The target was the acyl carrier protein of a Burkholderiales bacterium, and the sequence used may represent a single domain of it.

Target sequence: MLTVDALAVRGIIAEGLEAGAVGIINEIRVREAFFAGTWDIRIADLDMDSLARMELSMAIEIALGVSLAASDFDRYATLGELVDMLVERTNA

The binder was an antibody Fv with a heavy chain (HC) and a light chain (LC).

Starting sequences: VH: EVQLLESGGGLVQPGGSLRLSCAVSGITVSDYDMNWVRQAPGKGLEWIGIIEDDGDTEYATWAKGRFTISRDNSKNTVYLQMNSLRAEDTAVYYCARDSESSAVFGAFDLWGQGTLVTVSS VL: DIQMTQSPSSVSASVGDRVTITCQSSPSVEYVVVSWYQQKPGKAPKLLIYETKKLQSGVPSRFSGSGSGTDFTLTISSLQPEDFATYYCGGDDLIDNVLTFGGGTKVEIK

Predicted starting complex, target first:
Amino acid sequence: MLTVDALAVRGIIAEGLEAGAVGIINEIRVREAFFAGTWDIRIADLDMDSLARMELSMAIEIALGVSLAASDFDRYATLGELVDMLVERTNA
Amino acid sequence: EVQLLESGGGLVQPGGSLRLSCAVSGITVSDYDMNWVRQAPGKGLEWIGIIEDDGDTEYATWAKGRFTISRDNSKNTVYLQMNSLRAEDTAVYYCARDSESSAVFGAFDLWGQGTLVTVSS
Amino acid sequence: DIQMTQSPSSVSASVGDRVTITCQSSPSVEYVVVSWYQQKPGKAPKLLIYETKKLQSGVPSRFSGSGSGTDFTLTISSLQPEDFATYYCGGDDLIDNVLTFGGGTKVEIK
């Protein structure tokens, strides 16, 4: 059974956010802290529009095989919770 | 053993200047980010600024223009130059090392014992 | 520079109590990481928590940090007599590269 670690999942999320033009992830120290697991943010505060949500959803599905609708991101309080769910789901 | 020792505090008149030293032993000071933090009597902590391992500095907005951090690698010492001093600058001044274990600055894992600066007319 | 609003300003508690101290960054700034310090009278501060939730070496496991976005918490799960001290958060602004301390919380043993 393939295992996917949290670092790989964080990489996929960062790429998806970047593709969706969610600019906070491009700030060098924010990006570094996200990868370290140190910085977390409420998903609502990312202010993703529908295109950004679709880009993130596509990045996740392509890389991890997990299907999420754009509205599914509202079920998670923070990016960290989304990471934890994806790690758990891909290792099940 | 790694130690930080502040010195140079004392009584100074308003409008005066003072230079504090932070003598570092047990490590090479230029391998670390080094910070100055002050605490007025009975008050909380106040960050002043940082000198990074590469020599770059950042300051709290209130300190810019009056306070300058520098380093002399040959003496393994960090300095805080304070100009145009005011009564509200009366405080214990600490130097503090940023941890190498932290991916972000602001994890001060080693502090000096502090040196008191009193600004009084 | 960001502001770190720390609360409560003081708390009186008994040995064994759970103590919670909060810090909130303002203006609402979502790129803050927090450290926590303990300070006893006449002494320099001591680092407890860095990177919001990482326990510094040598710090008892009853201390824990949490938080995200603008809201951060230090928890002492079971207060001990040696925990009588003042606690400070330090907010690291990841974009502007400045640090701001909270106003402090004095923990008094009943």

The site comprised target residues Ile24, Arg29, Val30, Ala33 and Asp45 in helices, and Glu27, Thr38, Trp39, Asp40, Ile41, Arg42, Asp47 and Thr78 in loops. Binder residues below carry HC or LC, and all others belong to the target. Numbering runs sequentially along each chain and follows no antibody scheme. Every structure and binding effect described here was computed, not measured. Each mutant was built on the best design up to that point, called the current lead, and compared with it.

LC E30K reversed a charge in CDR-L1. The starting design could not be placed on the target with confidence, so LC Glu30 had no contacts to assign. When the substitution was introduced, predicted binding improved. LC Lys30 lay against Asp45 and formed a salt bridge with it, while its backbone hydrogen-bonded to Trp39. A lysine probably suited this acidic patch, where glutamate would have been repelled. The mutant became the current lead.

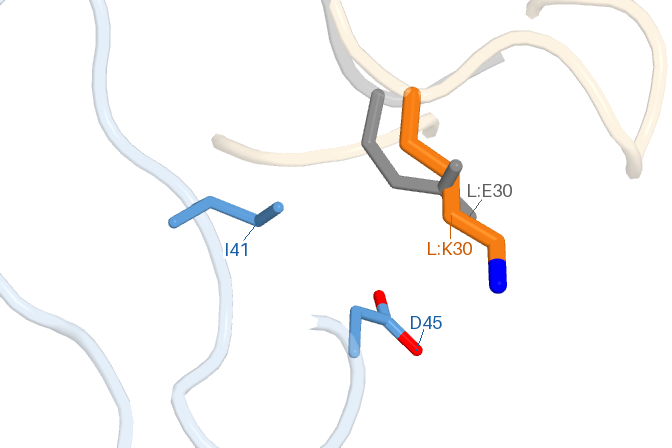
LC E30K near Ile41 and Asp45, with the old side chain in gray, the new one in orange and target residues in blue. In every panel, a dashed line is a polar contact in that particular model; some don't hold up in repeat predictions, and the text doesn't count them.

LC Y31S removed an aromatic ring from CDR-L1 that had packed against Ile24, Val30, Trp39 and Ile41. Relative to the current lead, modelled binding improved. LC Ser31 only grazed Ile24, Val30 and Trp39. Giving up hydrophobic packing is usually costly, so the ring may have been crowding the patch and keeping the loop from settling. The serine was carried forward.

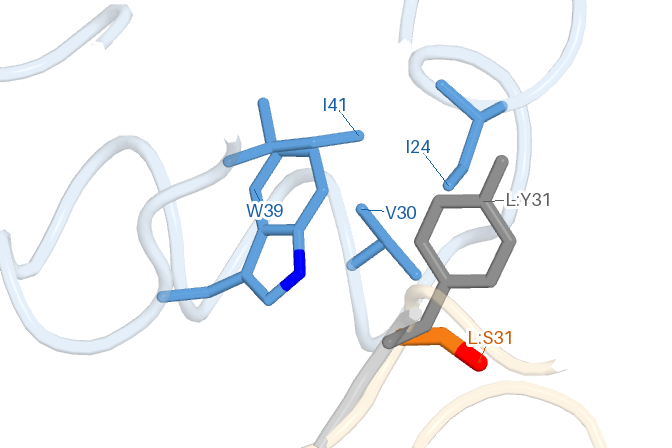
LC Y31S with Ile24, Val30, Trp39 and Ile41.

LC N97S shortened a polar residue in CDR-L3, where the asparagine had both hydrogen-bonded to Arg29 and rested against it. With this substitution, the prediction was for tighter binding. LC Ser97 kept the hydrogen bond without the packing. A compact hydroxyl may have satisfied the arginine while leaving it more room. This mutant took over as the current lead.

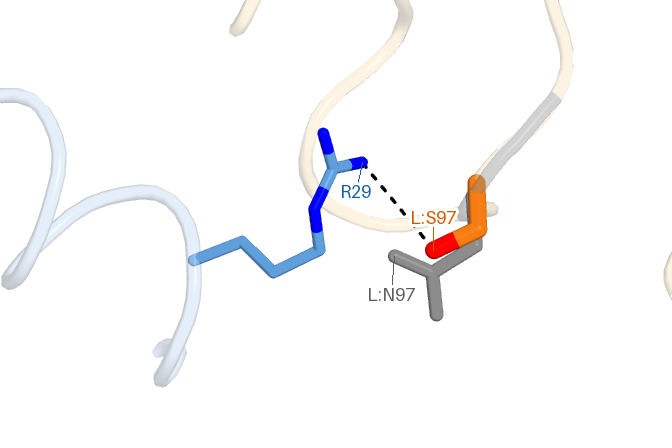
LC N97S beside Arg29.

LC T52R put a long, positive side chain in CDR-L2, where threonine had made only glancing contact with Thr38. By the model's reckoning, the mutant was a weaker binder than the current lead. LC Arg52 hydrogen-bonded to the backbone of Gly37 and Thr38, but those bonds may not have repaid the cost of ordering a flexible side chain and stripping water from its charge. LC Thr52 was retained.

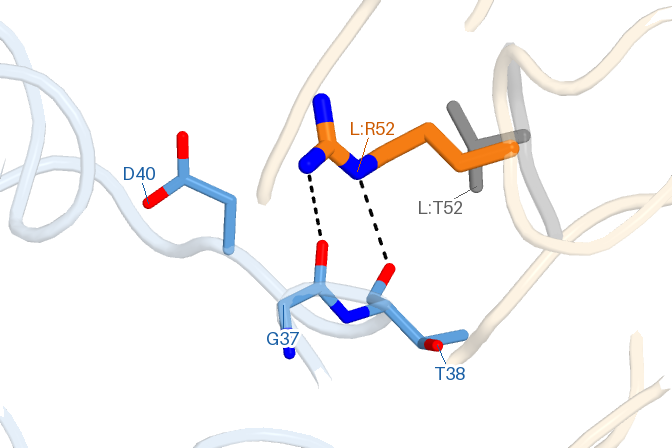
LC T52R with Gly37, Thr38 and Asp40.

HC V104I added a carbon to a CDR-H3 valine that had packed against Thr38. Set against the current lead, this mutant was predicted to bind more weakly. HC Ile104 leaned on Ala33 instead, and the backbone of LC Leu94 gained a hydrogen bond to Arg29. The larger side chain may have fitted poorly beside Thr38, although the contacts gave no clear cause. The substitution was dropped.

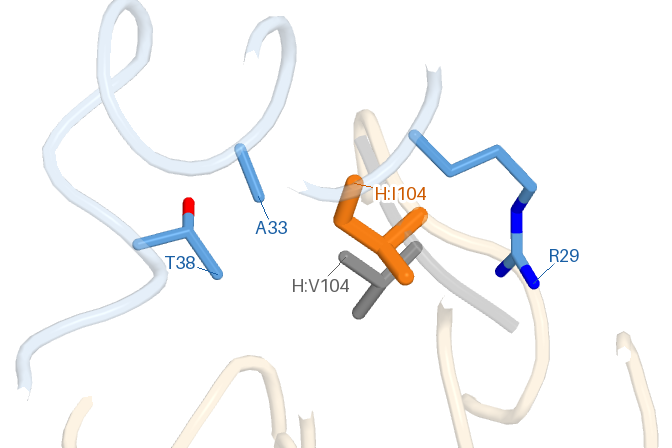
HC V104I with Arg29, Ala33 and Thr38.

LC S31T added a methyl group to the serine that lightly touched Ile24, Val30 and Trp39. Computed affinity went down. LC Thr31 packed more fully against those residues, but neighboring LC Lys30 lost its salt bridge with Asp45. As with tyrosine, more contact here went with a poorer result, suggesting that even modest bulk disturbed the seating of CDR-L1. The serine stayed.

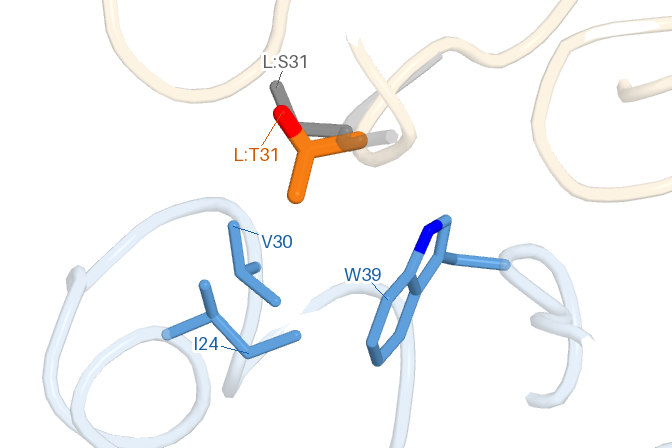
LC S31T with Ile24, Val30 and Trp39.

HC S101G, LC V34A and LC D96S were made together, in CDR-H3, CDR-L1 and CDR-L3 respectively. None of the original residues had a persistent contact with the target. When all three were introduced, predicted binding improved. The replacements made no persistent contacts either, but LC Lys30 gained a salt bridge with Asp47, and in the framework LC Ser68 packed against Ile41 and LC Thr70 hydrogen-bonded to Arg42. Smaller side chains, or the loss of a negative charge near an acidic target, may have let the Fv settle differently. No single substitution could be credited, and all three entered the current lead.

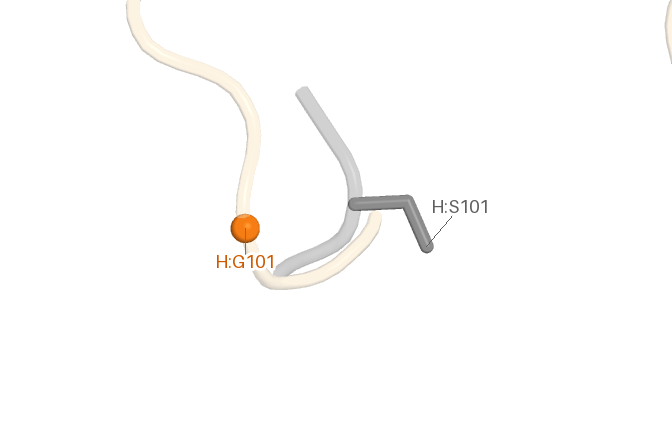
HC S101G, with no target residue close enough to be drawn.

LC V33Y placed a large aromatic residue in CDR-L1, where valine had packed against Trp39. Relative to the current lead, modelled binding deteriorated sharply. LC Tyr33 contacted Ala33, Thr38 and Trp39 and hydrogen-bonded to Thr38. However, LC Lys30 lost its salt bridge with Asp47, and LC Ser68 came away from Ile41. The ring probably acted as a wedge, making local contacts at the expense of more distant ones. LC Val33 was kept.

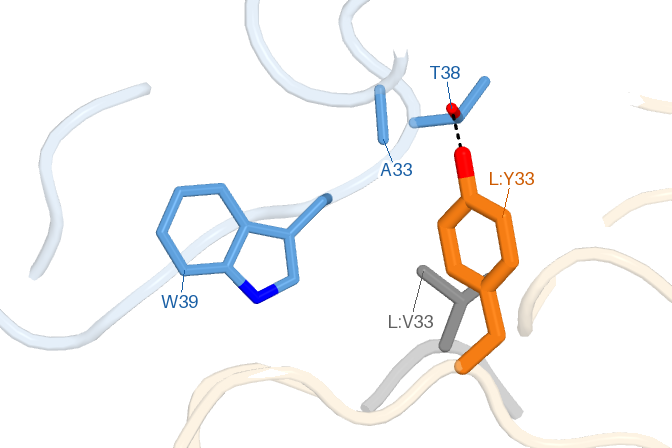
LC V33Y with Ala33, Thr38 and Trp39 of the target.

HC F105R, LC V33I and LC T52S were combined in one mutant. HC Phe105 in CDR-H3 had packed against Arg29, LC Val33 had rested on Trp39, and LC Thr52 had brushed Thr38. The prediction for this combination was looser binding. HC Arg105 brought a positive charge close to Arg29, LC Ile33 contacted both Thr38 and Trp39, and LC Ser52 had no lasting contact.

Elsewhere, LC Lys53 gained a salt bridge with Asp40, and LC Ser68 hydrogen-bonded to that residue's backbone. The backbone-to-backbone hydrogen bond between LC Gly69 and Asp40 was lost, as was the bond from LC Thr70 to Arg42. Repulsion between the arginines was a plausible cause, but it could not be separated from the other changes. None of the three was adopted.

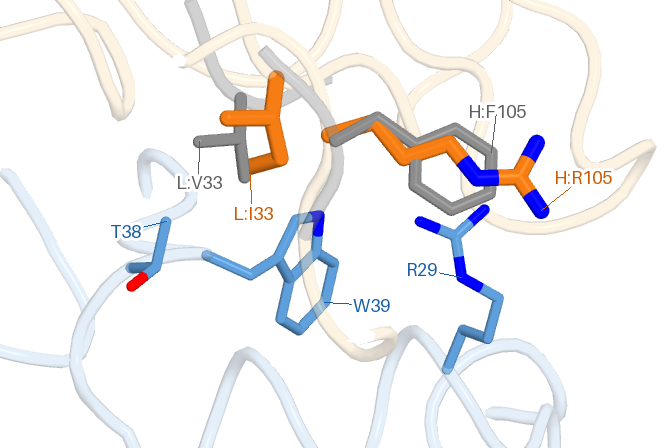
LC V33I and HC F105R with Arg29, Thr38 and Trp39.

HC F105Y added a hydroxyl to the ring that lay against Arg29. By the model's reckoning, the mutant was about as good a binder as the current lead. HC Tyr105 packed against Arg29 as phenylalanine had. Either aromatic face can accommodate an arginine, and the hydroxyl apparently added little. The current lead kept HC Phe105.

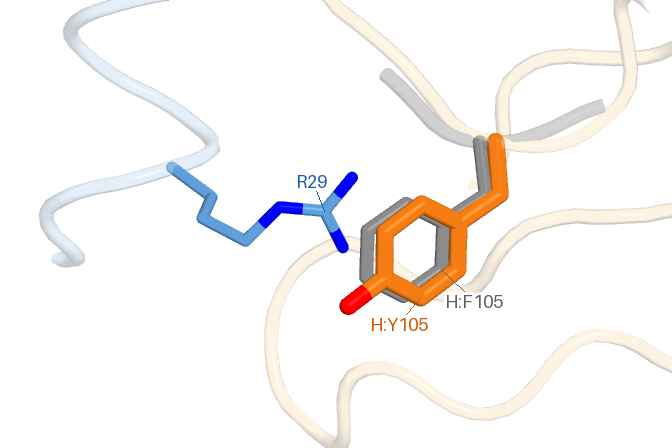
HC F105Y beside Arg29.

LC K54E, LC D92K and LC L94V reversed two charges and shortened a hydrophobic side chain. LC Lys54 in CDR-L2 had only skimmed Thr38. In CDR-L3, LC Asp92 had formed a salt bridge with Arg29, and LC Leu94 had packed against Arg29, Val30 and Trp39. Set against the current lead, the mutant was predicted to be a much weaker binder.

Neither LC Glu54 nor LC Lys92 held a contact, and LC Val94 reached only Val30. HC Phe105 lost its packing with Arg29, while HC Val104 gained contact with Ala33 and LC Ile95 with Val30. The likely problem was the dismantling of the pocket around Arg29, though each substitution's share was unknown. The set was discarded.

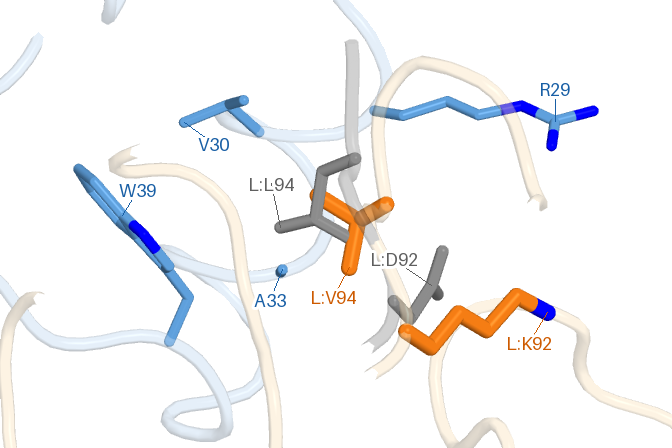
LC L94V and LC D92K with Arg29, Val30, Ala33 and Trp39.

LC K30S, LC S31F and LC S97N were introduced together. LC Lys30 had been packing against Asp45, hydrogen-bonding to its backbone and pairing with Asp47, while its own backbone bonded to Trp39. LC Ser31 had grazed Ile24, Val30 and Trp39, and LC Ser97 had hydrogen-bonded to Arg29. Computed affinity fell steeply.

LC Ser30 made no lasting contact, LC Phe31 packed against Ile24, Trp39 and Ile41, and LC Asn97 kept the bond to Arg29. LC Ile95 picked up Ile24, but the framework lost ground: LC Ser68 left Ile41, and Arg42 lost both its hydrogen bond with LC Thr70 and its salt bridge with LC Asp71. Each substitution ran against an earlier gain, so any of them could have contributed. The current lead was unchanged.

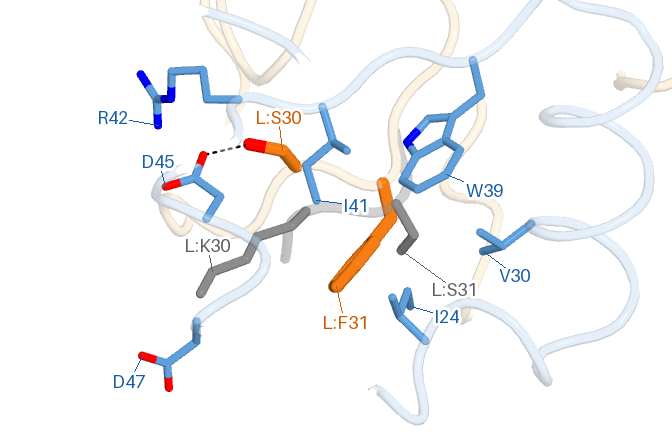
LC K30S and LC S31F with Ile24, Val30, Trp39, Ile41, Arg42, Asp45 and Asp47.

LC E51T replaced a CDR-L2 glutamate that had packed against Thr38 with a shorter, neutral residue. When it was introduced, predicted binding weakened greatly. LC Thr51 still contacted Thr38, and new contacts appeared: HC Ala103 against Glu32, LC Lys54 against Thr38, and a hydrogen bond from LC Lys53 to the backbone of Gly37. Meanwhile, LC Lys30 lost its salt bridge with Asp47 and LC Thr70 its bond to Arg42. This suggested that the Fv had tilted toward CDR-L2, though the local contact did not explain why. The glutamate was retained.

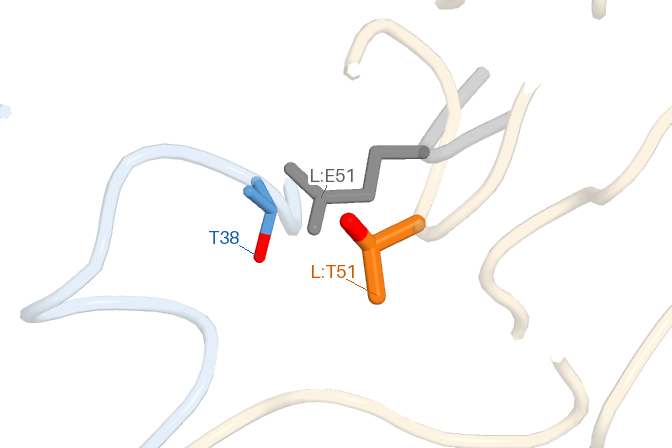
LC E51T beside Thr38.

LC L94I moved the branch point of the leucine that packed against Arg29, Val30 and Trp39. Relative to the current lead, modelled binding deteriorated severely. LC Ile94 kept Val30 and Trp39 but no longer reached Arg29, which also lost its contact with HC Phe105 and its salt bridge with LC Asp92. LC Lys30 parted from Asp47, while LC Ile95 gained contact with Val30. Like valine, isoleucine branches close to the backbone, and neither touched Arg29, so leucine's shape probably helped hold the arginine among its partners. LC Leu94 stayed.

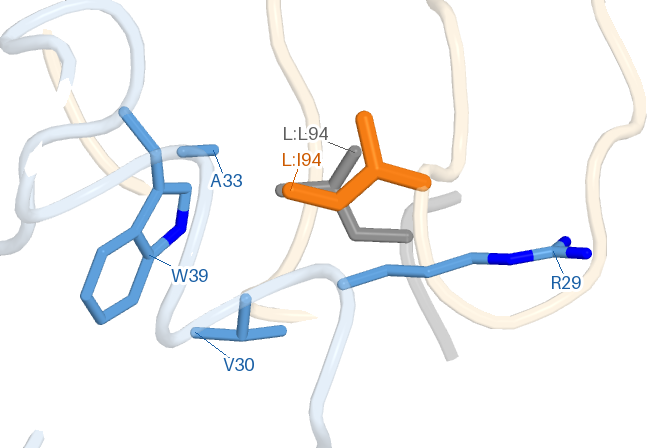
LC L94I with Arg29, Val30, Ala33 and Trp39.

LC S31F was then made alone, replacing the serine that sat lightly against Ile24, Val30 and Trp39. The prediction was for much looser binding. LC Phe31 packed against those residues and Ile41, but the backbone hydrogen bond between LC Lys30 and Trp39 disappeared. The ring was therefore enough for a large predicted loss even with LC Lys30 and LC Ser97 in place. Tyrosine, threonine and phenylalanine had all fared worse than serine, probably because their bulk displaced the loop. The substitution was not kept.

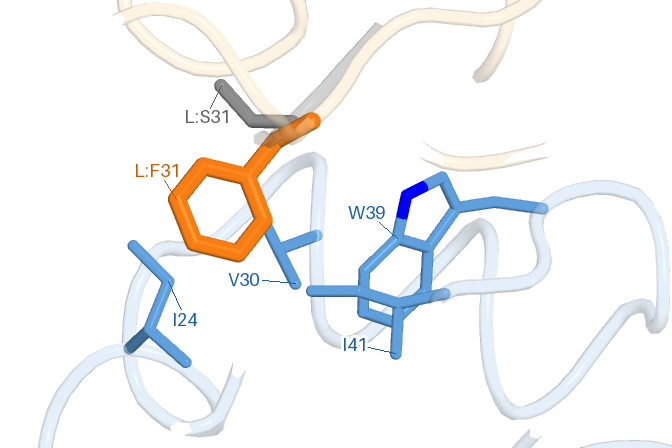
LC S31F with Ile24, Val30, Trp39 and Ile41.

LC V32L lengthened a CDR-L1 residue that made only marginal contact with Trp39. By the model's reckoning, the mutant was a weaker binder than the current lead. LC Leu32 touched Trp39 just as lightly, and LC Ile95 gained packing against Val30. These contacts did not account for the decline. LC Val32 was retained.

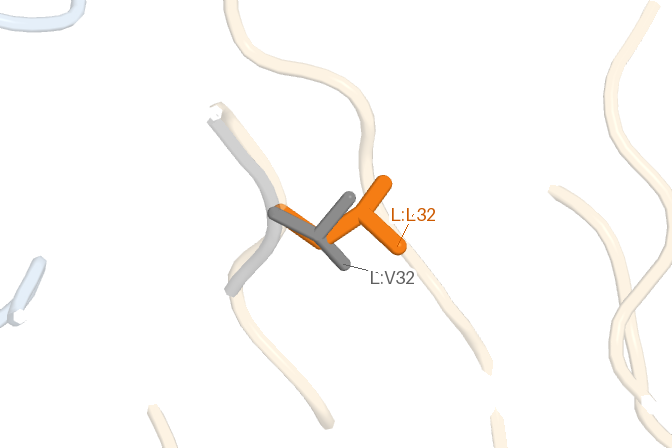
LC V32L, with no target residue close enough to be drawn.

The best design overall carried HC S101G together with LC E30K, Y31S, V34A, N97S and D96S. It was predicted to bind far better than the starting design, and its interface was modelled with confidence.

Final sequences: VH: EVQLLESGGGLVQPGGSLRLSCAVSGITVSDYDMNWVRQAPGKGLEWIGIIEDDGDTEYATWAKGRFTISRDNSKNTVYLQMNSLRAEDTAVYYCARDSEGSAVFGAFDLWGQGTLVTVSS VL: DIQMTQSPSSVSASVGDRVTITCQSSPSVKSVVASWYQQKPGKAPKLLIYETKKLQSGVPSRFSGSGSGTDFTLTISSLQPEDFATYYCGGDDLISSVLTFGGGTKVEIK

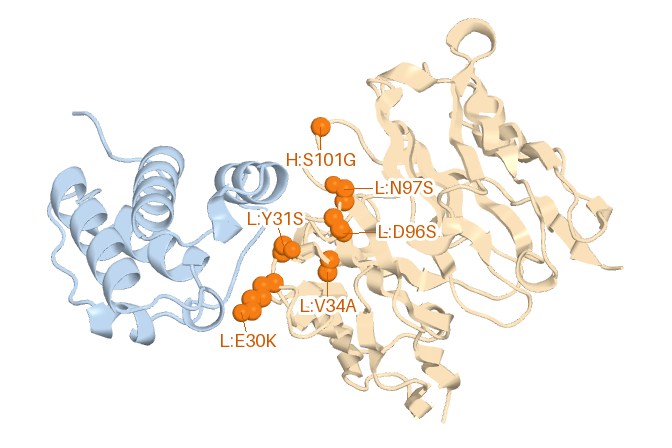
The final complex, with the target in pale blue, the binder in pale orange and side chains that differ from the start as orange spheres.

For this target, the predictions favored an interface carried mostly by the light chain. Arg29 was best served by an acid at LC 92, a small hydrogen-bonding serine at LC 97, leucine at LC 94 and an aromatic ring at HC 105, where phenylalanine and tyrosine were comparable. LC Leu94 also covered Val30 and Trp39, with LC Ile95 lying against Glu27. CDR-L1 did best with lysine at LC 30 facing Asp45 and Asp47, serine at LC 31 and valines at LC 32 and 33, the latter resting on Trp39. Glutamate was preferred at LC 51 against Thr38. Framework residues LC Ser68, Gly69, Thr70 and Asp71 held the stretch from Asp40 to Arg42, and the smaller residues at HC 101, LC 34 and LC 96 were favored as a group.

The predictions argued against added bulk at LC 31 through 33 or HC 104, arginine at LC 52, threonine at LC 51 and branching near the backbone at LC 94. Positive charge beside Arg29 was also suspect, though it was tested only in combinations. Extra local packing repeatedly failed to improve predicted binding when it came at the cost of the polar contacts made by LC Lys30, LC Asp92 or the framework.